Side-chain changes in a minibinder for the HSP18 transcriptional regulator

The target is the HSP18 transcriptional regulator from Actinomycetes, possibly just one domain of it: MTSDYDTVRATAAQPGTANEVLAALMLLRQLRDELSGWEPQLIEAARALGTSWADLAPALGVASRQAAERRYLRVRRTDDPGTGDERVQAERDRRAGDKAVTAWARENAAVLRVLAAQVGPHDPGVQDALGHTDAAALLGPLADAAPNLREGHPGLAGQINAIGRQTEQLRLDAQQRRTAL

The starting design is a 69-residue minibinder: GMTYEDFLEKLSDFLREVANDPGPFDEDEAVDAVLDFSDEQIDAFMAFIKENGIPDDIYSRFMDKIIRR

The predicted pose of the binder on its target:
């Protein structure tokens, strides 16, 4: 039985036609992708079985424990941004933005709770959200309340809208920093 | 001696500088950041571990978290 490995090896040794070489290159790429996924899995299996990093080093072709750890981090690393799926990259950008906004909300929790307490009498959604222990949970309900406050409470609506602009800028800054790496 | 929490604080400072991200980073966020590192950032991380004298048991605990991701 001829395996894909055997086909590629035979074609490399004795190329044949151009079409056969192109087919072998396609198989080679498929094999390379599969093998690259196995390397971190085998390192992880060795660690789970009690193999030291020092003992892994010769199996990985490196001279030291630290080199073995470095190799593992390199091959375990998630998708290369230069070849990654646009949807995967968008999700990572979104997550970075969410973390930045959440951190800001927690650092500014007192200001957010004071504002939400002023809005709560006018909006049941904000009133309900005041019970939440995480101040970041106030941001959505506050944003939803702002249109209804514009005529009766323009000062409160203005404060909410200013927060919205600031958190949007934080999202953009966080996303730009991630892509610049 | 250094606690694991002390290590995560030092790592968070390192990550803010290297990833240019406002942080703070909890353990899971730090693991995610390291898994996104370029080759140059991995080298910087290995240097950070050595230069700050991170004890082997603390470093091993963090590496095990990466492995289990």
């Amino acid at each position: 039985m001829t395996s894909d490995y055997d086909t590629v090896r035979a074609t490399a040794a004795q190329p044949g036609t151009a079409n056969e070489v192109l087919a072998a290159l396609m198989l080679l790429r498929q094999l390379r992708d599969e093998l690259s996924g196995w390397e971190p899995q085998l390192i992880e299996a060795a660690r789970a079985l009690g193999t030291s990093w020092a003992d892994l080093a010769p199996a990985l072709g490196v001279a030291s424990r630290q080199a073995a750890e470095r190799r593992y981090l390199r091959v375990r690393r998630t998708d290369d941004p230069g070849t990654g799926d646009e949807r995967v990259q968008a999700e990572r950008d979104r997550r970075a933005g969410d973390k930045a906004v959440t951190a800001w909300a927690r650092e500014n929790a007192a200001v957010l709770r004071v504002l939400a307490a002023q809005v709560g009498p006018h909006d049941p959604g904000v009133q309900d959200a005041l019970g939440h222990t995480d101040a970041a949970a106030l941001l959505g309900p506050l944003a939803d309340a702002a249109p209804n406050l514009r005529e009766g409470h323009p000062g409160l609506a203005g404060q909410i809208n200013a927060i919205g602009r600031q958190t949007e800028q934080l999202r953009l800054d966080a996303q730009q920093r991630r892509t610049a790496l | 001696g250094m606690t694991y929490e002390d290590f995560l604080e030092k790592l968070s400072d390192f990550l803010r500088e290297v990833a240019n991200d406002p942080g703070p980073f909890d353990e899971d966020e730090a693991v995610d950041a390291v898994l996104d590192f370029s080759d140059e950032q991995i080298d910087a991380f290995m240097a950070f571990i050595k230069e700050n004298g991170i004890p082997d048991d603390i470093y091993s605990r963090f590496m095990d978290k990466i492995i289990r991701r």

The site is mostly helical and rich in arginine. The target's Trp53, Tyr72 and Leu73 form a hydrophobic patch, with Arg65, Arg70 and Arg77 offering positive charge nearby, and the surface continues along a helix bearing Val88 and Arg92. All structures and binding effects here, however plausible, are computed rather than measured.

Problem: How does Gly23→Glu/Tyr59→Gln in the starting binder affect the bound state?

Solution: It is predicted to be destabilised. Before the changes, Gly23 in a loop grazes the target's Ala103, and Tyr59 in helix 4 rests against its Glu69. The mutant cannot be placed reliably on the target, and neither change can be blamed alone. The starting design stays.

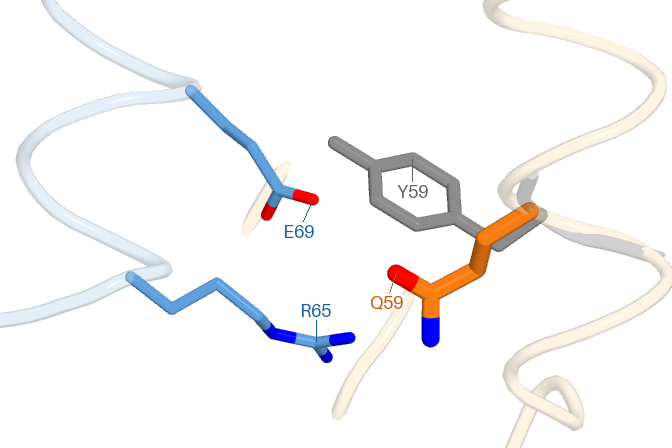
Tyr59→Gln is overlaid on the earlier pose near target Arg65 and Glu69, with the old side chain gray, the new one orange and target residues blue. Only one of the repeated predictions is pictured each time, with dashes for its possible hydrogen bonds; the description keeps to bonds found in a majority of the models.

Problem: Imagine a binder that differs only by Ser38→Trp. How does its affinity compare?

Solution: Predicted affinity is lower, so serine stays. Ser38 sits in a loop, just brushing the target's Arg77. There may be no room for a bulky indole, though the mutant gives no dependable pose to check.

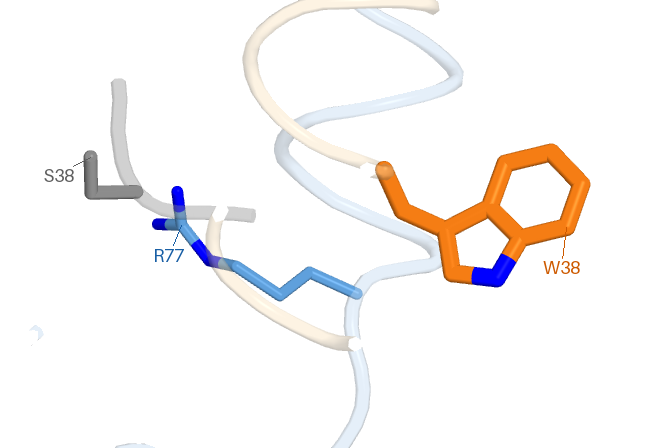
Ser38→Trp is overlaid on the earlier pose beside target Arg77.

Problem: True or false: Ile67→Arg makes this a weaker binder.

Solution: True, according to the prediction. Ile67 in helix 4 nestles against the target's Glu44, Arg47 and Tyr72, while the mutant's placement is uncertain. Arginine plausibly spoils that packing and brings positive charge too near Arg47. Isoleucine is kept.

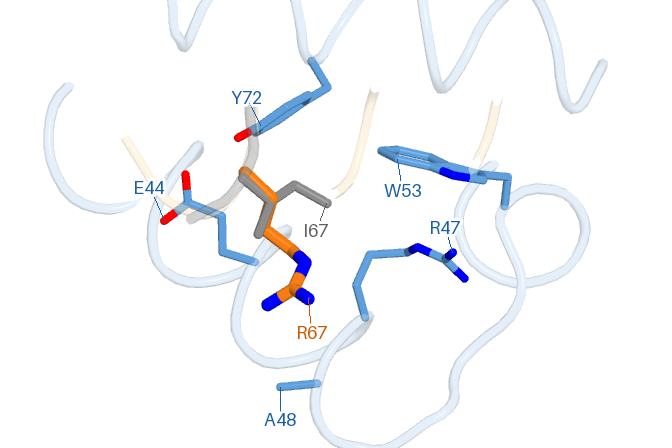
Ile67→Arg is overlaid on the earlier pose among target Glu44, Arg47, Ala48, Trp53 and Tyr72.

Problem: Is Asp39→Phe/Arg69→Phe a gain or a loss for binding?

Solution: A predicted loss, and both changes are dropped. Asp39 in helix 3 lies against the target's Arg74 and forms a salt bridge with Arg77, while the binder's Arg69 has a backbone hydrogen bond to target Arg76. No convincing pose emerges for the mutant. Losing the salt bridge is a likely cost, but the two effects cannot be separated.

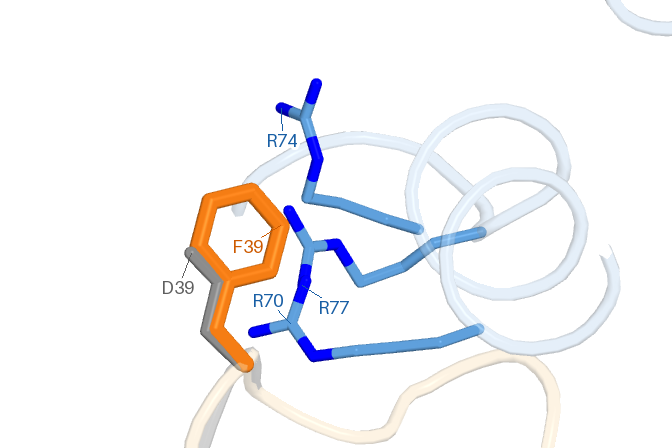
Asp39→Phe is overlaid on the earlier pose near target Arg70, Arg74 and Arg77.

Problem: Does Asp36→Ser bring stronger binding than the best design so far?

Solution: No, modelled binding is about the same, and the change is not kept. This helix 2 position trades a salt bridge with the target's Arg92 for contact with Val88. The binder's Asp21 now pairs with Arg92, which may compensate.

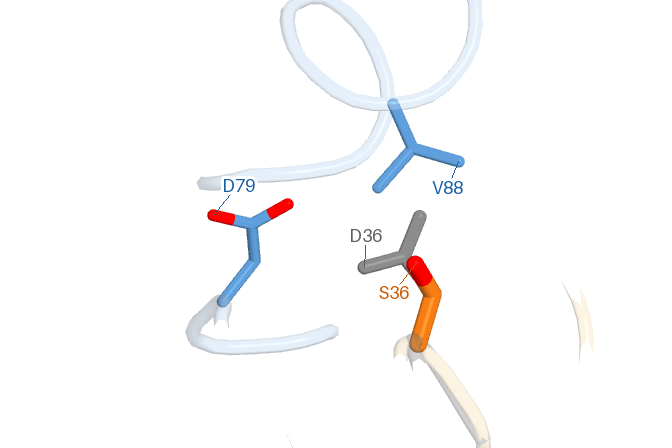
Asp36→Ser appears near target Asp79 and Val88, with the old binder overlaid on the new pose.

Problem: Is the Asp36→Asn/Tyr59→Gln mutant a stronger or a weaker candidate?

Solution: Stronger, by prediction, and it becomes the best design so far. Asn36 gives up the salt bridge to the target's Arg92 and only skims Gly84 and Val88. Gln59 replaces tyrosine's packing against target Glu69 with faint contact to Arg65, Gln66 and Glu69. These lighter contacts do not explain the gain, which belongs to the pair.

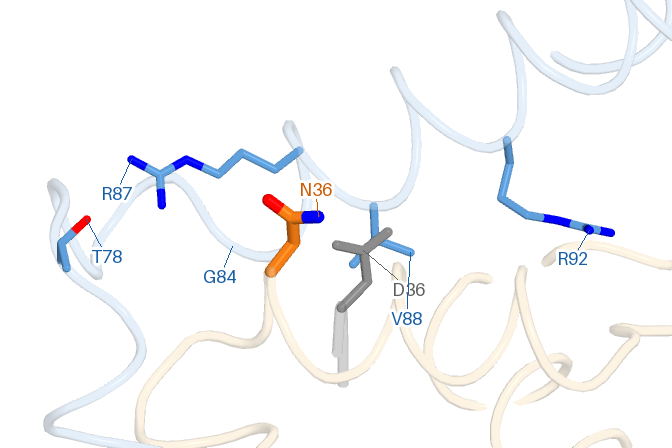
Asp36→Asn is shown with target Thr78, Gly84, Arg87, Val88 and Arg92.

Problem: What does Met63→Tyr do to the bound state?

Solution: The computed complex is greatly destabilised, so methionine stays. From helix 4, Met63 fits against the target's Trp53, Glu69, Tyr72 and Leu73. The mutant has no trustworthy pose, suggesting that a flexible hydrophobic chain suits this patch better than a rigid ring with a hydroxyl.

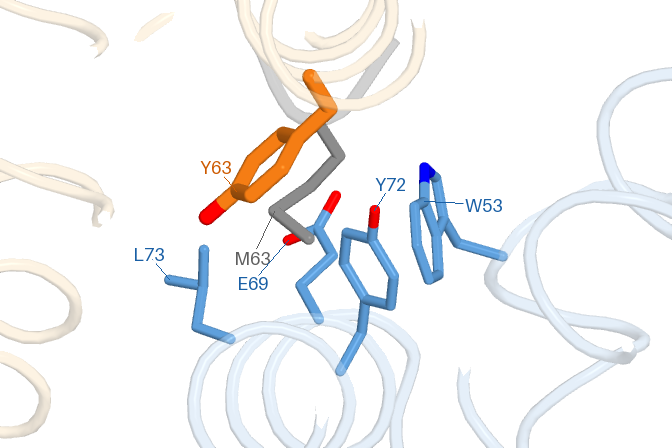
Met63→Tyr is shown among target Trp53, Glu69, Tyr72 and Leu73.

Problem: Suppose the only difference from the best design so far is Ile67→Leu. What happens to affinity?

Solution: It is expected to fall, and isoleucine remains. Leucine still meets the target's Glu44, Arg47 and Tyr72 and adds Trp53, while the binder's Asp26 gains a salt bridge to target Lys99. The contacts do not account for the loss, though with arginine also faring worse, isoleucine's particular shape may matter.

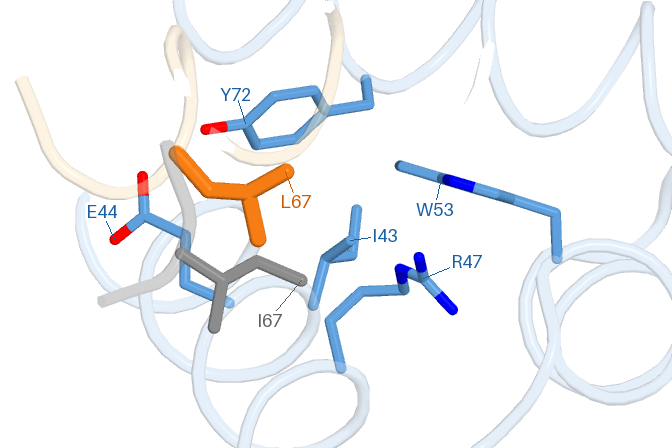
Ile67→Leu is shown with target Ile43, Glu44, Arg47, Trp53 and Tyr72.

Problem: True or false: Gln59→Tyr weakens binding.

Solution: True, and the predicted drop is large. Gln59 only brushes the target's Arg65, Gln66 and Glu69, yet restoring tyrosine leaves no reliable pose. Glutamine therefore seems important alongside Asn36, and it stays. Tyrosine is accommodated when the binder has Asp36 or Ser36, so the preference appears to depend on context.

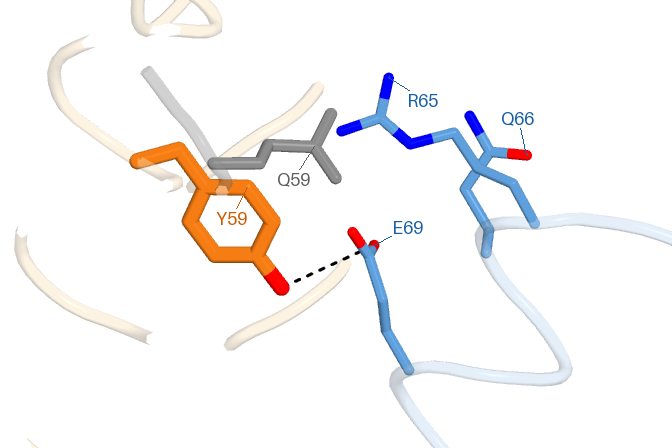
Gln59→Tyr is shown beside target Arg65, Gln66 and Glu69.

Problem: Would you call Ala19→Tyr a gain or a loss for binding?

Solution: A predicted gain, which is carried forward. Ala19 in helix 1 makes no lasting contact, whereas tyrosine reaches the target's Asp85 and Val88. Elsewhere, the binder's Pro24 gains a backbone hydrogen bond to target Arg92, and its Asn36 settles against target Gly84 and hydrogen bonds to Arg87. The larger side chain probably helps seat this side of the binder.

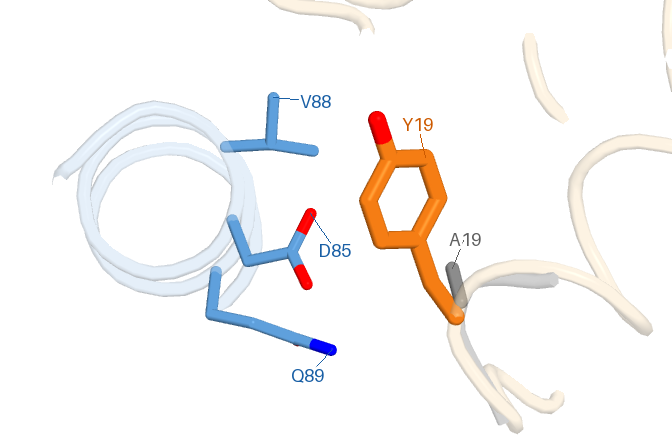
Ala19→Tyr is shown with target Asp85, Val88 and Gln89.

Problem: Does Pro24→Asn strengthen binding?

Solution: No, computed binding roughly matches the best design so far, which keeps proline. Either loop residue makes the backbone hydrogen bond to the target's Arg92, which may be why the side chain matters little. New contact between the binder's Glu29 and Arg92 brings no clear benefit.

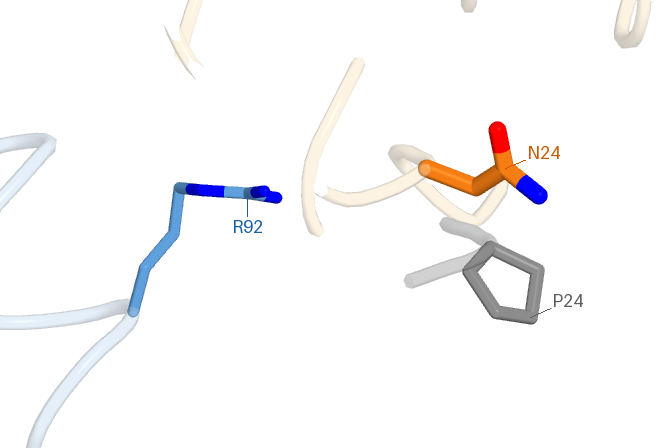
Pro24→Asn is shown beside target Arg92.

Problem: Does Asp32→Phe make a stronger or a weaker candidate?

Solution: A stronger one, as modelled, and it becomes the best design so far. Asp32 in helix 2 has no consistent partner, but phenylalanine lies against the target's Arg87, Val88 and Glu91. The ring likely covers the valine and the hydrocarbon stems of its charged neighbours, since even charged residues offer nonpolar surface.

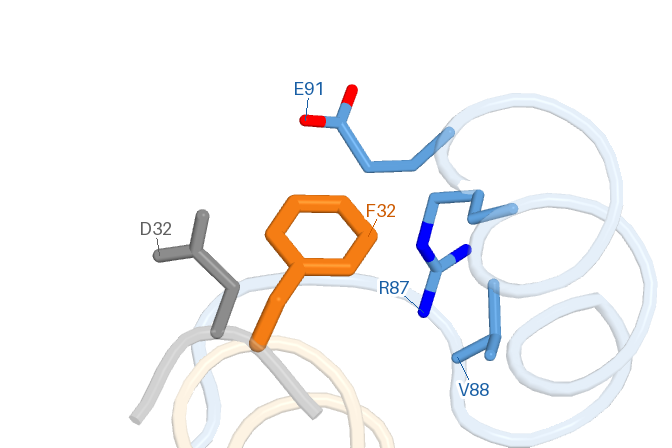
Asp32→Phe is shown with target Arg87, Val88 and Glu91.

Problem: How would you describe the effect of Glu29→Asp/Phe32→Asp on the bound state?

Solution: It is destabilised in the prediction, and neither change is kept. Asp29 in helix 2 retains glutamate's salt bridges to the target's Arg92 and Arg95, with its packing shifting from Arg95 to Arg92. Asp32 pairs with Arg95 too, but loses the ring's packing and sits near the like charge of target Glu91.

Elsewhere, the binder's Asp26 loses its salt bridge to target Arg95, and the binder's Arg69 comes close to that same positive residue. Binder Ala33 and Asn36 stop packing against target Val88 and Arg87, respectively. Removing the ring plausibly contributes, given its earlier benefit, but this mutant cannot divide the blame.

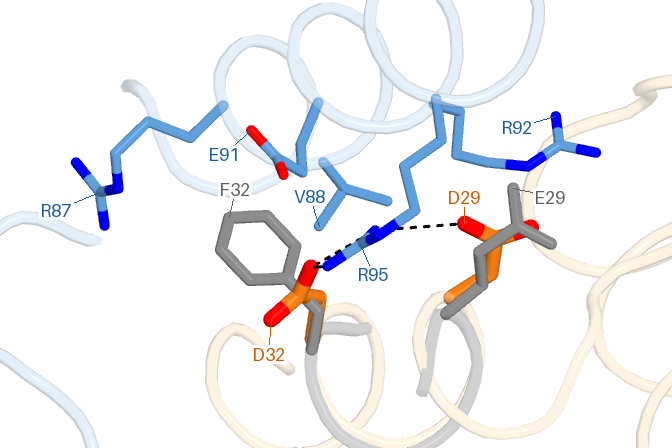
Glu29→Asp/Phe32→Asp is shown with target Arg87, Val88, Glu91, Arg92 and Arg95.

Problem: Picture the best design so far with Glu29→Asp alone. How does its affinity compare?

Solution: Predicted affinity is far lower, so glutamate stays. Glu29 pairs with the target's Arg92 and Arg95, while the mutant finds no credible pose. Shorter reach cannot be the whole explanation, because aspartate makes both salt bridges in the double mutant, which suffers less. Perhaps glutamate's length matters most when Phe32 is present.

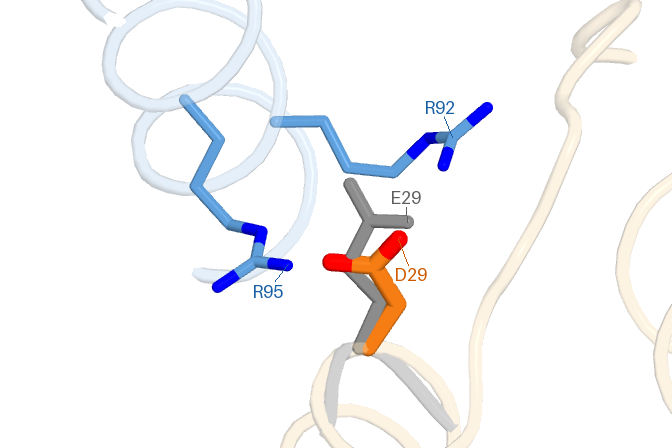
Glu29→Asp is overlaid on the earlier pose near target Arg92 and Arg95.

Problem: True or false: Ile42→Leu gives a weaker binder.

Solution: False, as predicted binding hardly shifts. Both side chains reach from helix 3 to the target's Arg70, Leu73 and Arg74, and the binder's Asp39 adds a backbone hydrogen bond to Arg70. Branching seems less important here than at binder position 67. The design keeps isoleucine.

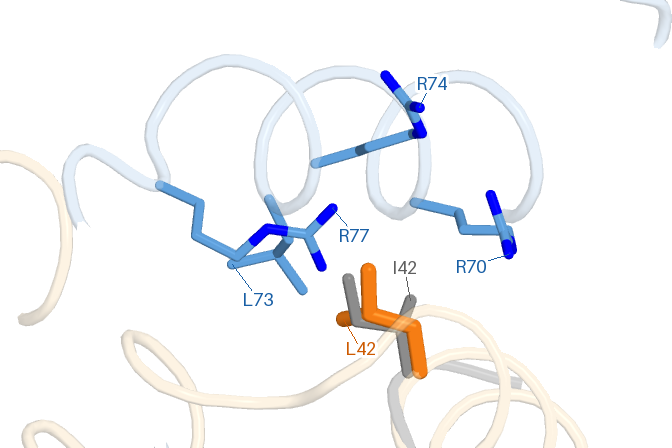
Ile42→Leu is shown with target Arg70, Leu73, Arg74 and Arg77.

The best design overall carries Ala19→Tyr/Asp32→Phe/Asp36→Asn/Tyr59→Gln. It ranks far above the start in the predictions, and its interface is modelled with confidence.

Its sequence is: GMTYEDFLEKLSDFLREVYNDPGPFDEDEAVFAVLNFSDEQIDAFMAFIKENGIPDDIQSRFMDKIIRR

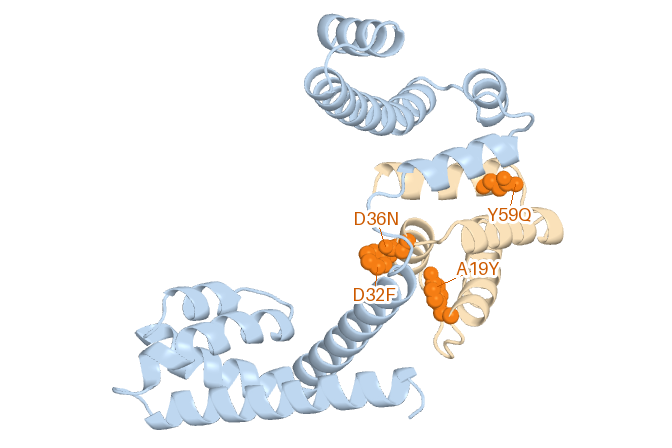
The final complex shows the target in pale blue and the binder in pale orange, with side chains that differ from the start as orange spheres.

What does this target want from a binder? The predictions favor aliphatic side chains at the heart of its hydrophobic patch: methionine at binder position 63, isoleucine at 67, and isoleucine or leucine at 42. The binder's Val34, Phe45 and Ile66 add packing around target Leu73. Around target Val88, the favored residues are aromatic, with tyrosine at binder position 19 and phenylalanine at 32.

They also favor acids facing the target's arginines. In the final model, binder Glu29 pairs with target Arg92 and Arg95, and Asp39 with Arg77, while the binder's Asp21, Asp26, Asp43, Asp56 and Asp64 make further salt bridges. Neutral amides do well together at binder positions 36 and 59, where they end up hydrogen bonding to target Arg87 and Arg65, respectively.

In the binder, the predictions argue against tryptophan at 38, tyrosine at 63, arginine or leucine at 67, tyrosine at 59 alongside Asn36, and shortening Glu29 to aspartate. Added rings pay off at positions that previously made no steady contact, while those placed at existing contacts fare worse.